# Shaping a minibinder against an Ilyobacter HesB-family protein

The target is a HesB/YadR/YfhF-family protein from Ilyobacter, and the binder is an 87-residue miniprotein.

Target sequence: MEISIEENVKKYLIKKEKMILEITYDDPKGCCTPYTPAVQVKAFKEYPNKNSYKSFQVDEFSVFLENSLLEENGFRVYSQVKLPFLPMVIEIEKL

Starting binder sequence: GMSKEQEKYLMLLLKTLLLAIRNNYDKEEIEIIVNAIREYLEKYAPDLVIEEYEGEEAKGEYYVVASQAAEGRIPRYRVLRKSDANQ

The predicted pose of the binder on its target:
Amino acid sequence: MEISIEENVKKYLIKKEKMILEITYDDPKGCCTPYTPAVQVKAFKEYPNKNSYKSFQVDEFSVFLENSLLEENGFRVYSQVKLPFLPMVIEIEKL
Amino acid sequence: GMSKEQEKYLMLLLKTLLLAIRNNYDKEEIEIIVNAIREYLEKYAPDLVIEEYEGEEAKGEYYVVASQAAEGRIPRYRVLRKSDANQ
């Protein structure tokens, strides 16, 4: 299992003091996206959930991964889009 | 109407809003994004408006930014014609 976080995303999250990531499976049924299941990432200052997710230490970050995703090869957390004066757009993709 | 380039940028702003909602951004960050969309619509698509939406499908919706799919299917924000939004 390989999990990587792009450097600009790390700097942004450290500035926001959000050092905990939660990676989950999101089923976007019936909305603006195709039926293809999607992975999502949330960042927290303090982890609010009580669950049995596996945790990983990735650099300065504690990453909690939903059990259904443990069979994936890995994940990349990145920001492709730069929009002036807006919060960073954080995205995730399966490796 | 909007050019293809202008519509692409609007879609990018809407994607930014969707990701911010799904990824647990602070309320202030979400408000900044919503205001940017509102200003963009006022400039390039003045017949459209973005509004917060609480569960009831509205007539004439142009784009819908849905809440988390796993926790519910209630749209959070929508873009629609001003004539349809003015109740």

The site on the target combines a hydrophobic loop, running from Val81 to Ile90, with a strand from Gln40 to Phe44. It also takes in the target's charged Lys16, Lys18 and Glu91 and a long loop from Asp26 to Ala38. The starting binder meets it mainly through helix 1, helix 2 and the loop joining them.

The structures described here are predictions, and every judgement of binding is computed from them rather than measured. Each step makes two replacements in the best binder so far, called the template.

## Helix 1 and the edges of the site

In step 1, the variant carrying Y40F and A69Y is predicted to be a stronger binder than the starting design. Binder position 40, in helix 2, makes no lasting contact with either ring, and the new loop residue Tyr69 only grazes target Asp26. Elsewhere, binder Leu14 and Lys15 settle against target Pro34, and binder Ser67 hydrogen-bonds to target Asp26. Binder Arg22 gives up its salt bridge to that aspartate, and binder Ile32 leaves target Leu86. The benefit appears indirect, and both replacements enter the template.

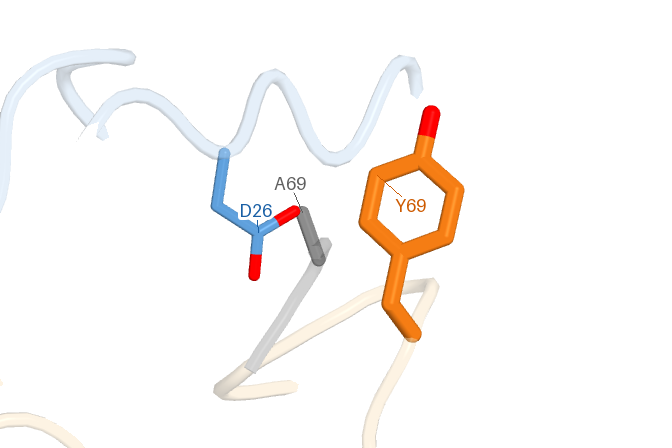
A69Y near target Asp26, with the old binder laid onto the new pose, the old side chain in gray, the new one in orange and the target in blue. These views use one predicted model apiece and draw its polar contacts as dashes; the description keeps to bonds found in a majority of the models.

The L18I and Y62Q variant of step 2 is predicted to bind less strongly. In helix 1, binder Leu18 rests on target Thr36, a contact that isoleucine fails to keep, while the replacement in strand 2 removes a faint touch on target Thr33. Packing on target Pro34 and the hydrogen bond from binder Arg22 to target Gln40 also go. A new salt bridge from binder Glu29 to target Lys18 apparently cannot compensate, and the template stands.

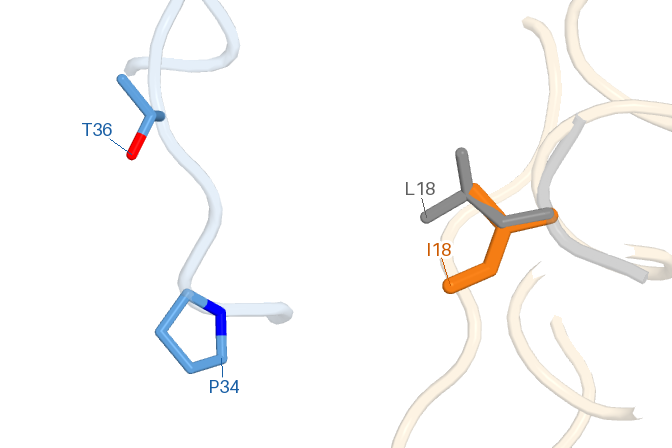
L18I with target Pro34 and Thr36.

After Y9F and Y62N in step 3, predicted binding deteriorates sharply. In the template, binder Tyr9 of helix 1 lies against target Leu83, and binder Tyr62 skims target Thr33. Phenylalanine removes only a hydroxyl, whereas asparagine removes a ring that may support the binder's fold. The variant cannot be placed reliably on the target, so contacts cannot show which matters, and it is discarded.

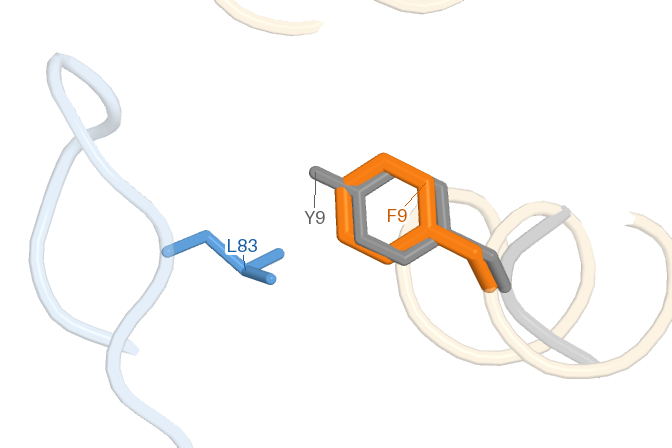
Y9F beside target Leu83, with the variant laid onto the earlier design's pose.

## The junction of the helices and the outer loop

Step 4 pairs D26F with Q68W, and the computed verdict is a large loss. Binder Asp26, between the helices, forms a salt bridge with target Lys18, while binder Gln68, in the outer loop after strand 2, brushes target residues 26 to 29. No trustworthy complex emerges, and the pair is dropped. Losing the negative charge beside a lysine is a plausible cause, although the tryptophan may contribute.

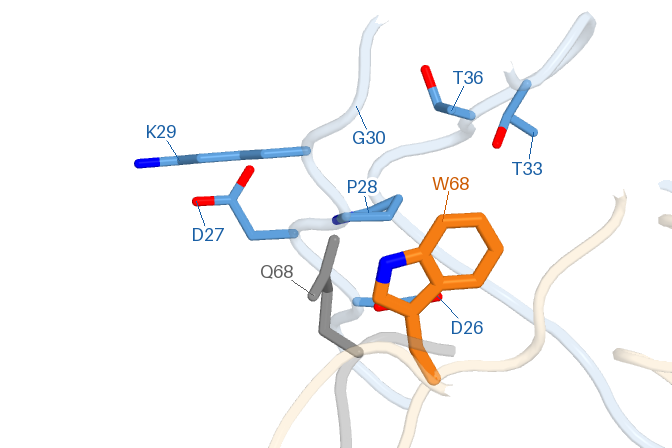
Q68W with target Asp26 to Gly30, Thr33 and Thr36.

Step 5 brings R22N and N23L: modelled binding falls far below the template's. At the end of helix 1, binder Arg22 hydrogen-bonds to the target's Gln40 and to its backbone at Asp26 and Pro37. Binder Asn23 lies on target Val41 and bonds to the backbone of target Ile90. Asparagine lacks arginine's reach, and a leucine side chain cannot form hydrogen bonds, which may explain why no dependable pose is found. Neither is kept.

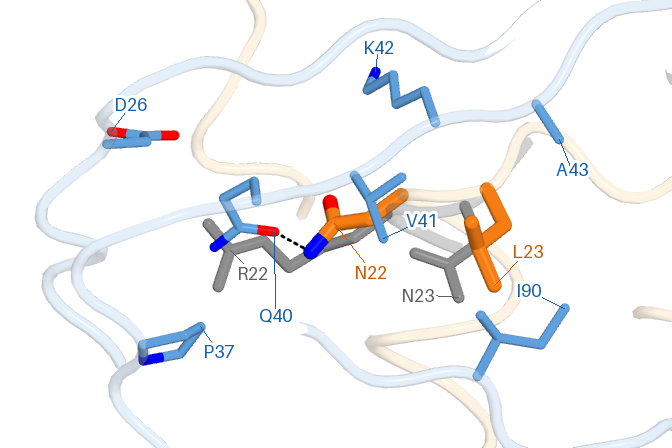
R22N and N23L among target Asp26, Pro37, Gln40 to Ala43 and Ile90.

Once L18I and N24T are made in step 6, the predicted interaction is undermined. Binder Asn24, just past helix 1, hydrogen-bonds with target Lys18 and the backbone of target Ala43, and leans on target Phe44. Threonine retains only glancing contacts. Binder Ile18 meets target Tyr35 instead of Thr36, and helix 1 loses packing on target Pro34 and part of its hold on Leu83. Both new side chains branch close to the backbone, which may fit poorly here. The template is unchanged.

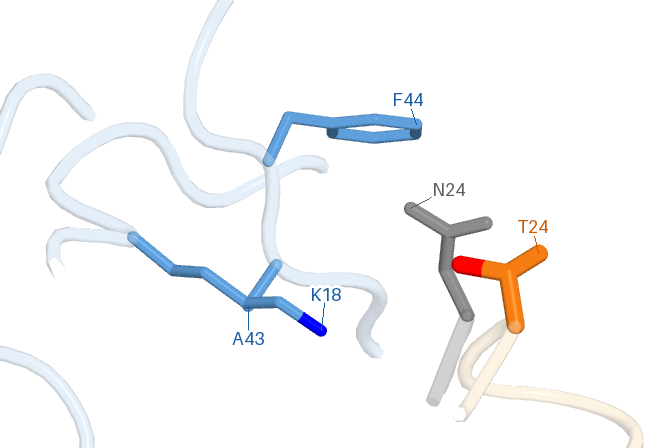
N24T with target Lys18, Ala43 and Phe44.

In step 7, the variant with D26Y and Y62E is predicted to be a far weaker binder than the template. It removes the partner of target Lys18 and the strand 2 ring near target Thr33, and yields no credible arrangement on the target. It is set aside, although the cause is ambiguous because both positions also figure in earlier large losses.

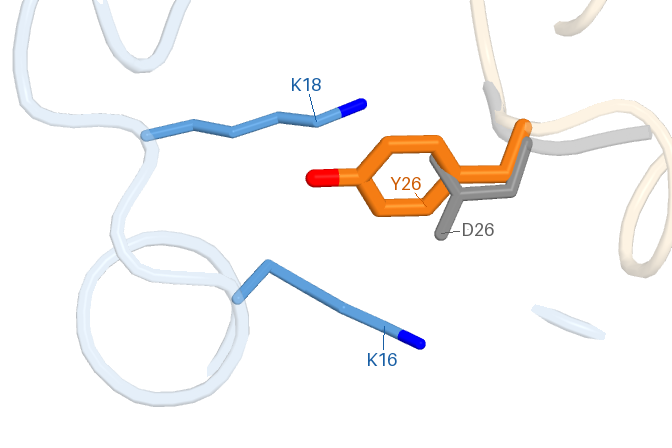
D26Y near target Lys16 and Lys18, with the variant laid onto the earlier design's pose.

The S67R and Q68W variant of step 8 is expected to bind less strongly. Binder Ser67 trades its hydrogen bond to target Asp26 for an arginine that grazes the like-charged target Lys29, and the tryptophan finds no stable partner. Helix 1 also loses its packing on target Pro34 and its hydrogen bond to target Gln40. These bulky residues may disturb the fit beyond their own loop, and neither is retained.

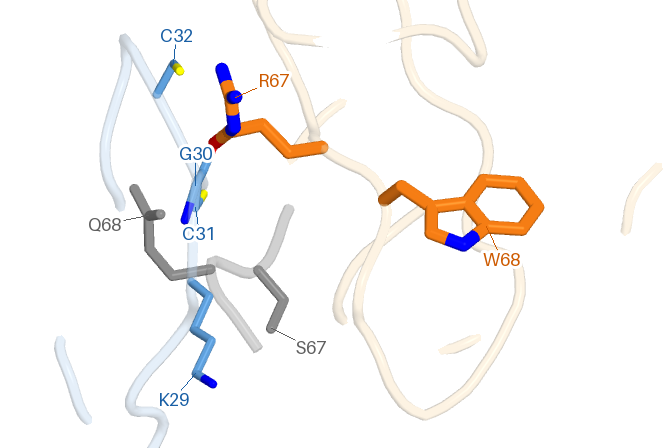
S67R and Q68W near target Lys29 to Cys32, with the old binder laid onto the new pose.

After N23Q and S67A in step 9, predicted binding remains comparable. Binder Gln23 still bonds to the backbone of target Ile90, suggesting that a longer amide can do this job. Binder Ala67 cannot hydrogen-bond to target Asp26 as serine does, and binder Asn24 and Glu29 also lose hydrogen bonds. New packing of binder Tyr25 on target Val89 may offset this. With no gain, the template stays.

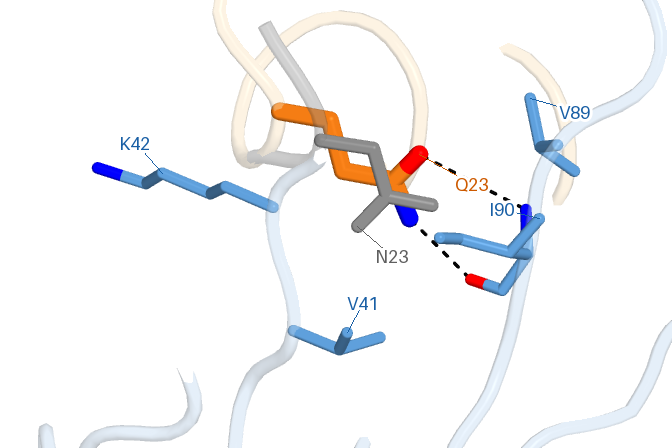
N23Q with target Val41, Lys42, Val89 and Ile90.

## Facing the target's long loop

Step 10 combines K15R with Y63K, and the computed verdict is a loss. In helix 1, arginine preserves the salt bridge from binder Lys15 to target Glu91, but not its packing on target Pro34. In strand 2, the main-chain hydrogen bond between binder Tyr63 and target Thr33 disappears. Binder Leu14, Leu18 and Arg22 lose contacts too, so conserving the salt bridge seems insufficient. The pair is dropped.

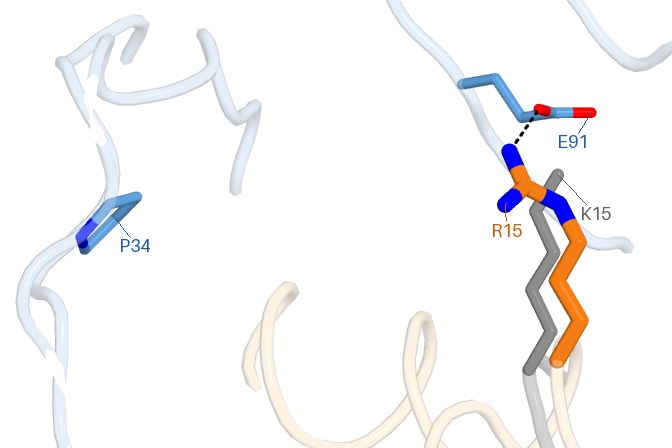
K15R with target Pro34 and Glu91.

Step 11 brings Y62N and Y63I: modelled binding deteriorates greatly against the template. Both tyrosines lie in binder strand 2 beside target Thr33, the first in light contact and the second bonded through its backbone. Removing adjacent rings could destabilize the strand, but the variant's placement is too uncertain to confirm this. It is not carried forward.

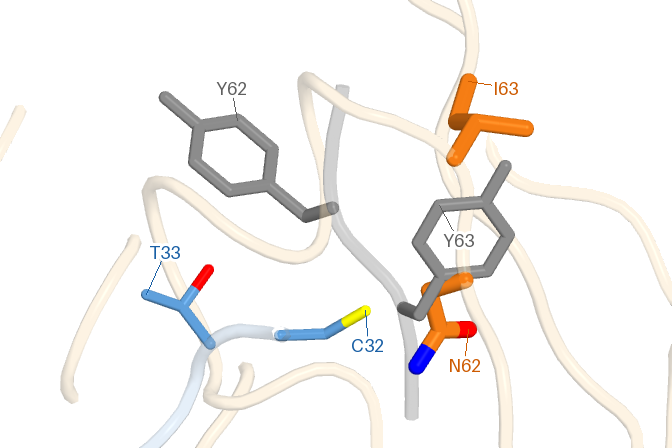
Y62N and Y63I near target Cys32 and Thr33, with the variant laid onto the earlier design's pose.

Once A66L and S67D are made in step 12, the interaction is expected to weaken. In the binder's outer loop, position 66 has no lasting target contact before or after, while position 67 loses its hydrogen bond to target Asp26. Binder Leu14 also leaves target Pro34. Since Ala67 is tolerated in step 9, repulsion between the aspartates or the added leucine seems a likelier cause than the missing bond alone. The template stands.

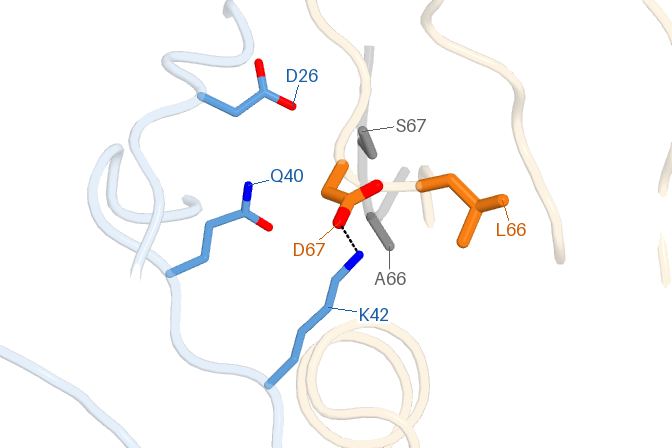
A66L and S67D with target Asp26, Gln40 and Lys42.

## Beside the target's hydrophobic loop

In step 13, the variant with K8E and Y25N is predicted to be a far stronger binder than the template. Binder position 8, in helix 1, has no steady partner with either charge. Between the helices, binder Asn25 gives up the tyrosine's packing on target Pro87 and Met88 but keeps the hydrogen bond to the latter's backbone. Nearby, binder Asn23 gains hydrogen bonds to the target backbone at Val41 and Ala43, and packs against target Ile90.

A smaller residue at 25 may let the junction seat more closely, outweighing contacts lost by binder Lys15, Ala36 and Ser67, although a contribution from K8E cannot be excluded. Both replacements join the template.

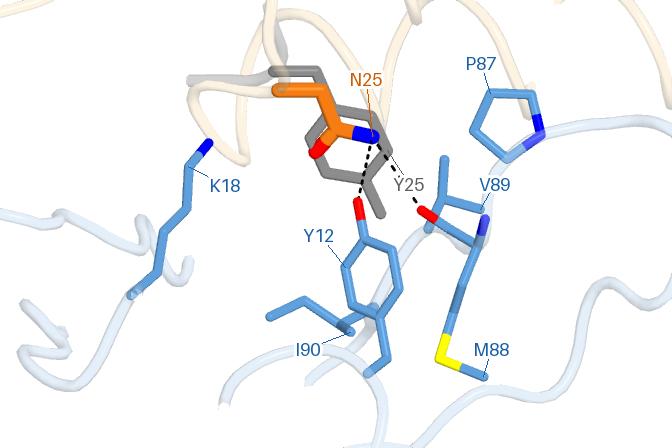
Y25N with target Tyr12, Lys18 and Pro87 to Ile90.

The A20P and N25K variant of step 14 is predicted to bind much less strongly. Binder Ala20 sits within helix 1, just touching target Val89, and proline there would be expected to distort the helix. Lysine replaces the amide bonded to target Met88 and brings positive charge near target Lys18. Either could explain the absence of a convincing complex, and both are discarded.

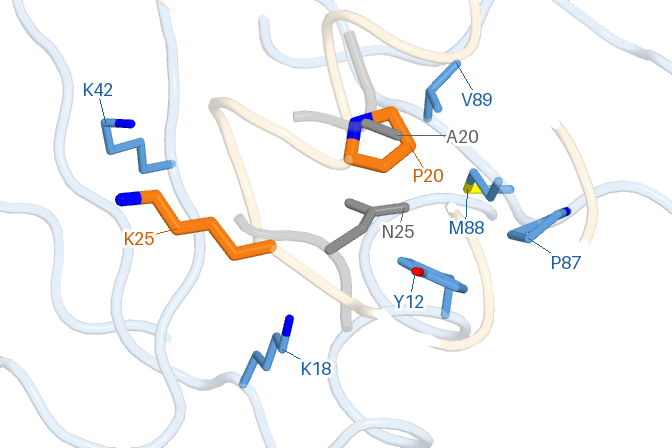
A20P and N25K near target Tyr12, Lys18, Lys42 and Pro87 to Val89, with the variant laid onto the earlier design's pose.

After N25Y and S67Y in step 15, predicted binding deteriorates steeply. The restored binder Tyr25 lies on target Pro87 and bonds to the target backbone at Met88 and Ile90, while binder Tyr67 merely grazes target Cys31. Yet binder Asn23 loses exactly the contacts it gains in step 13. With binder Glu8 still present, this points to position 25, where a well-connected ring seems to cost its neighbour a better fit, though S67Y may share the blame. The template keeps Asn25 and Ser67.

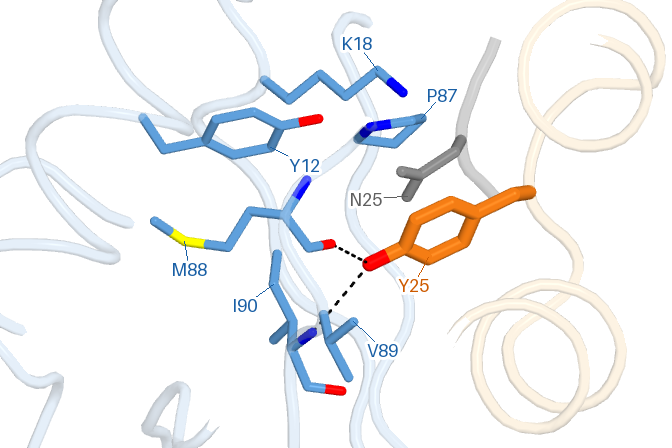
N25Y with target Tyr12, Lys18 and Pro87 to Ile90.

## The periphery and the junction

Step 16 pairs V65I with Y69A, and the computed verdict is neutral. In the binder's outer loop, Ile65 packs against target Cys31, where valine only skims target Cys32, and Ala69 loses the tyrosine's contact with target Lys42. The effects may cancel, or both may be minor. The template is unchanged.

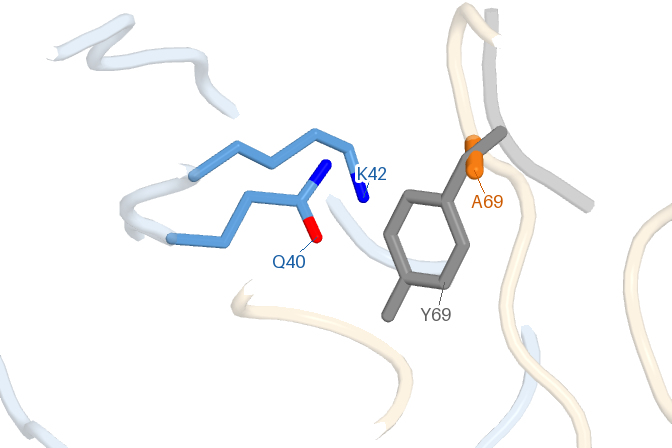
Y69A with target Gln40 and Lys42.

Step 17 brings M11W and V64H: modelled binding holds steady. Tryptophan in helix 1 covers target Pro34 as methionine does, suggesting that either large nonpolar side chain suits the proline ring. In strand 2, histidine, like valine, only brushes the target around Cys32. Neither replacement is adopted.

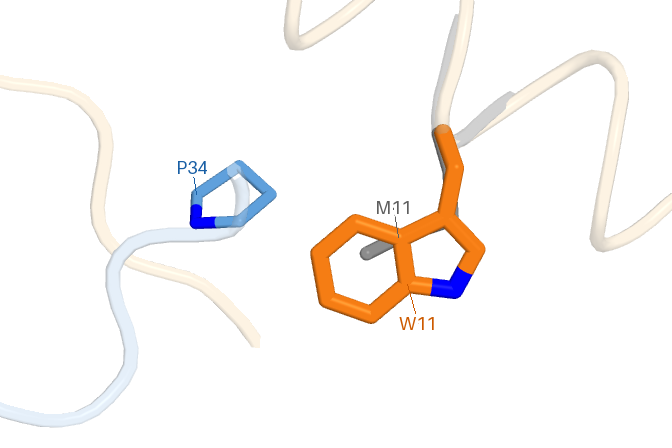
M11W beside target Pro34.

Once Y63Q and R73K are made in step 18, the predicted interaction is strengthened. Binder Tyr63 has no stable target contact in this template, and glutamine in its place lightly touches target Cys31 to Thr33. Binder loop position 73 has no regular partner with either residue. The gain may be indirect, since binder Arg22 now hydrogen-bonds to the backbone of target Asp26 and binder Ser67 regains its bond to that residue. Both replacements enter the template, their contributions unresolved.

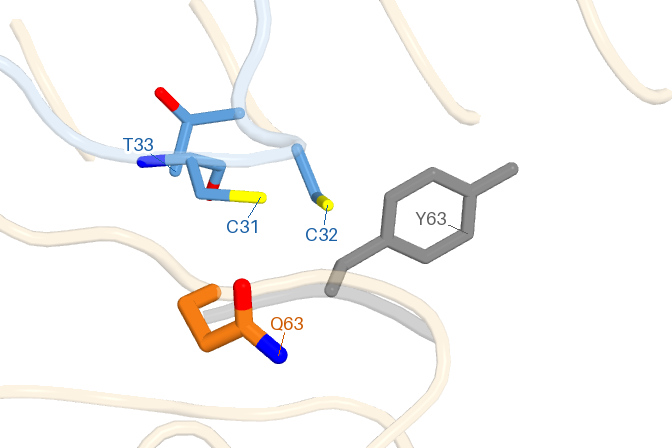
Y63Q with target Cys31, Cys32 and Thr33.

In step 19, the variant with N25Q and Q68N is predicted to be a far weaker binder than the template. Binder Gln25 keeps the bond to target Met88 and adds contacts with target Tyr12 and Val89, but binder position 68 loses its backbone hydrogen bond to target Asp26. Binder Leu18 leaves target Thr36, and binder Arg22 releases the target backbone at Asp26 and Pro37. Changing each amide's length by one methylene may thus shift helix 1, and the pair is rejected.

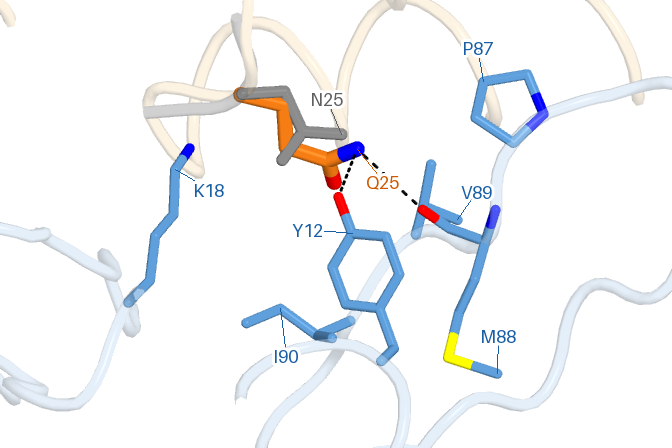
N25Q with target Tyr12, Lys18 and Pro87 to Ile90.

## The interface as a whole

The best design is the template from step 18, which carries K8E, Y25N, Y40F, Y63Q, A69Y and R73K. Its interface is modelled with confidence, and it is predicted to bind far better than the start.

Final binder sequence: GMSKEQEEYLMLLLKTLLLAIRNNNDKEEIEIIVNAIREFLEKYAPDLVIEEYEGEEAKGEYQVVASQYAEGKIPRYRVLRKSDANQ

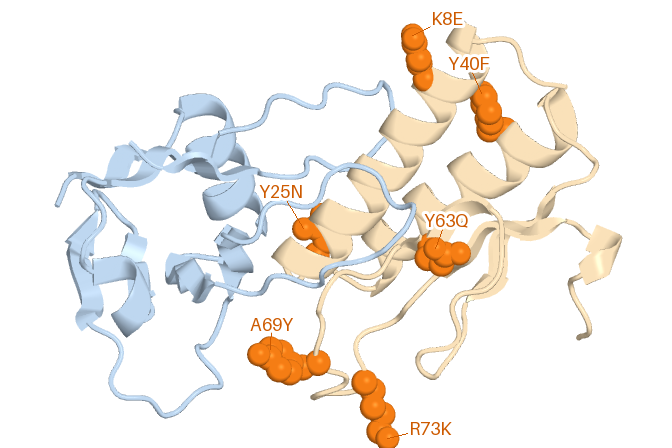
The final complex, with the target in pale blue, the binder in pale orange and side chains that differ from the start as orange spheres.

The predictions favor a largely nonpolar face on helix 1, where binder Tyr9, Leu12, Thr16 and Leu19 cover target Val81, Leu83 and Val89. Binder Leu14 and Leu18 meet target Pro34 and Thr36, contacts often missing from poorer variants, and Ile32 and Ile33 of helix 2 cover target Pro87. Complementary charges border this surface, with binder Lys15 facing target Glu91, and binder Asp26 and Glu29 facing target Lys16 and Lys18.

At the junction of the helices, the predictions favor polar side chains sized to reach the target's backbone: arginine at binder position 22, an amide at 23, and asparagine at 24 and 25. Binder positions 11, 64, 65 and 69 appear more tolerant.

Because the replacements come in pairs, the cautions are provisional. The predictions disfavor proline within helix 1, isoleucine at binder position 18, larger residues at 25, aromatics at 26, removal of Tyr62, bulk or charge at 67 and tryptophan at 68. Above all, they favor side chains that leave their neighbours' contacts intact, even over those that make more contacts of their own.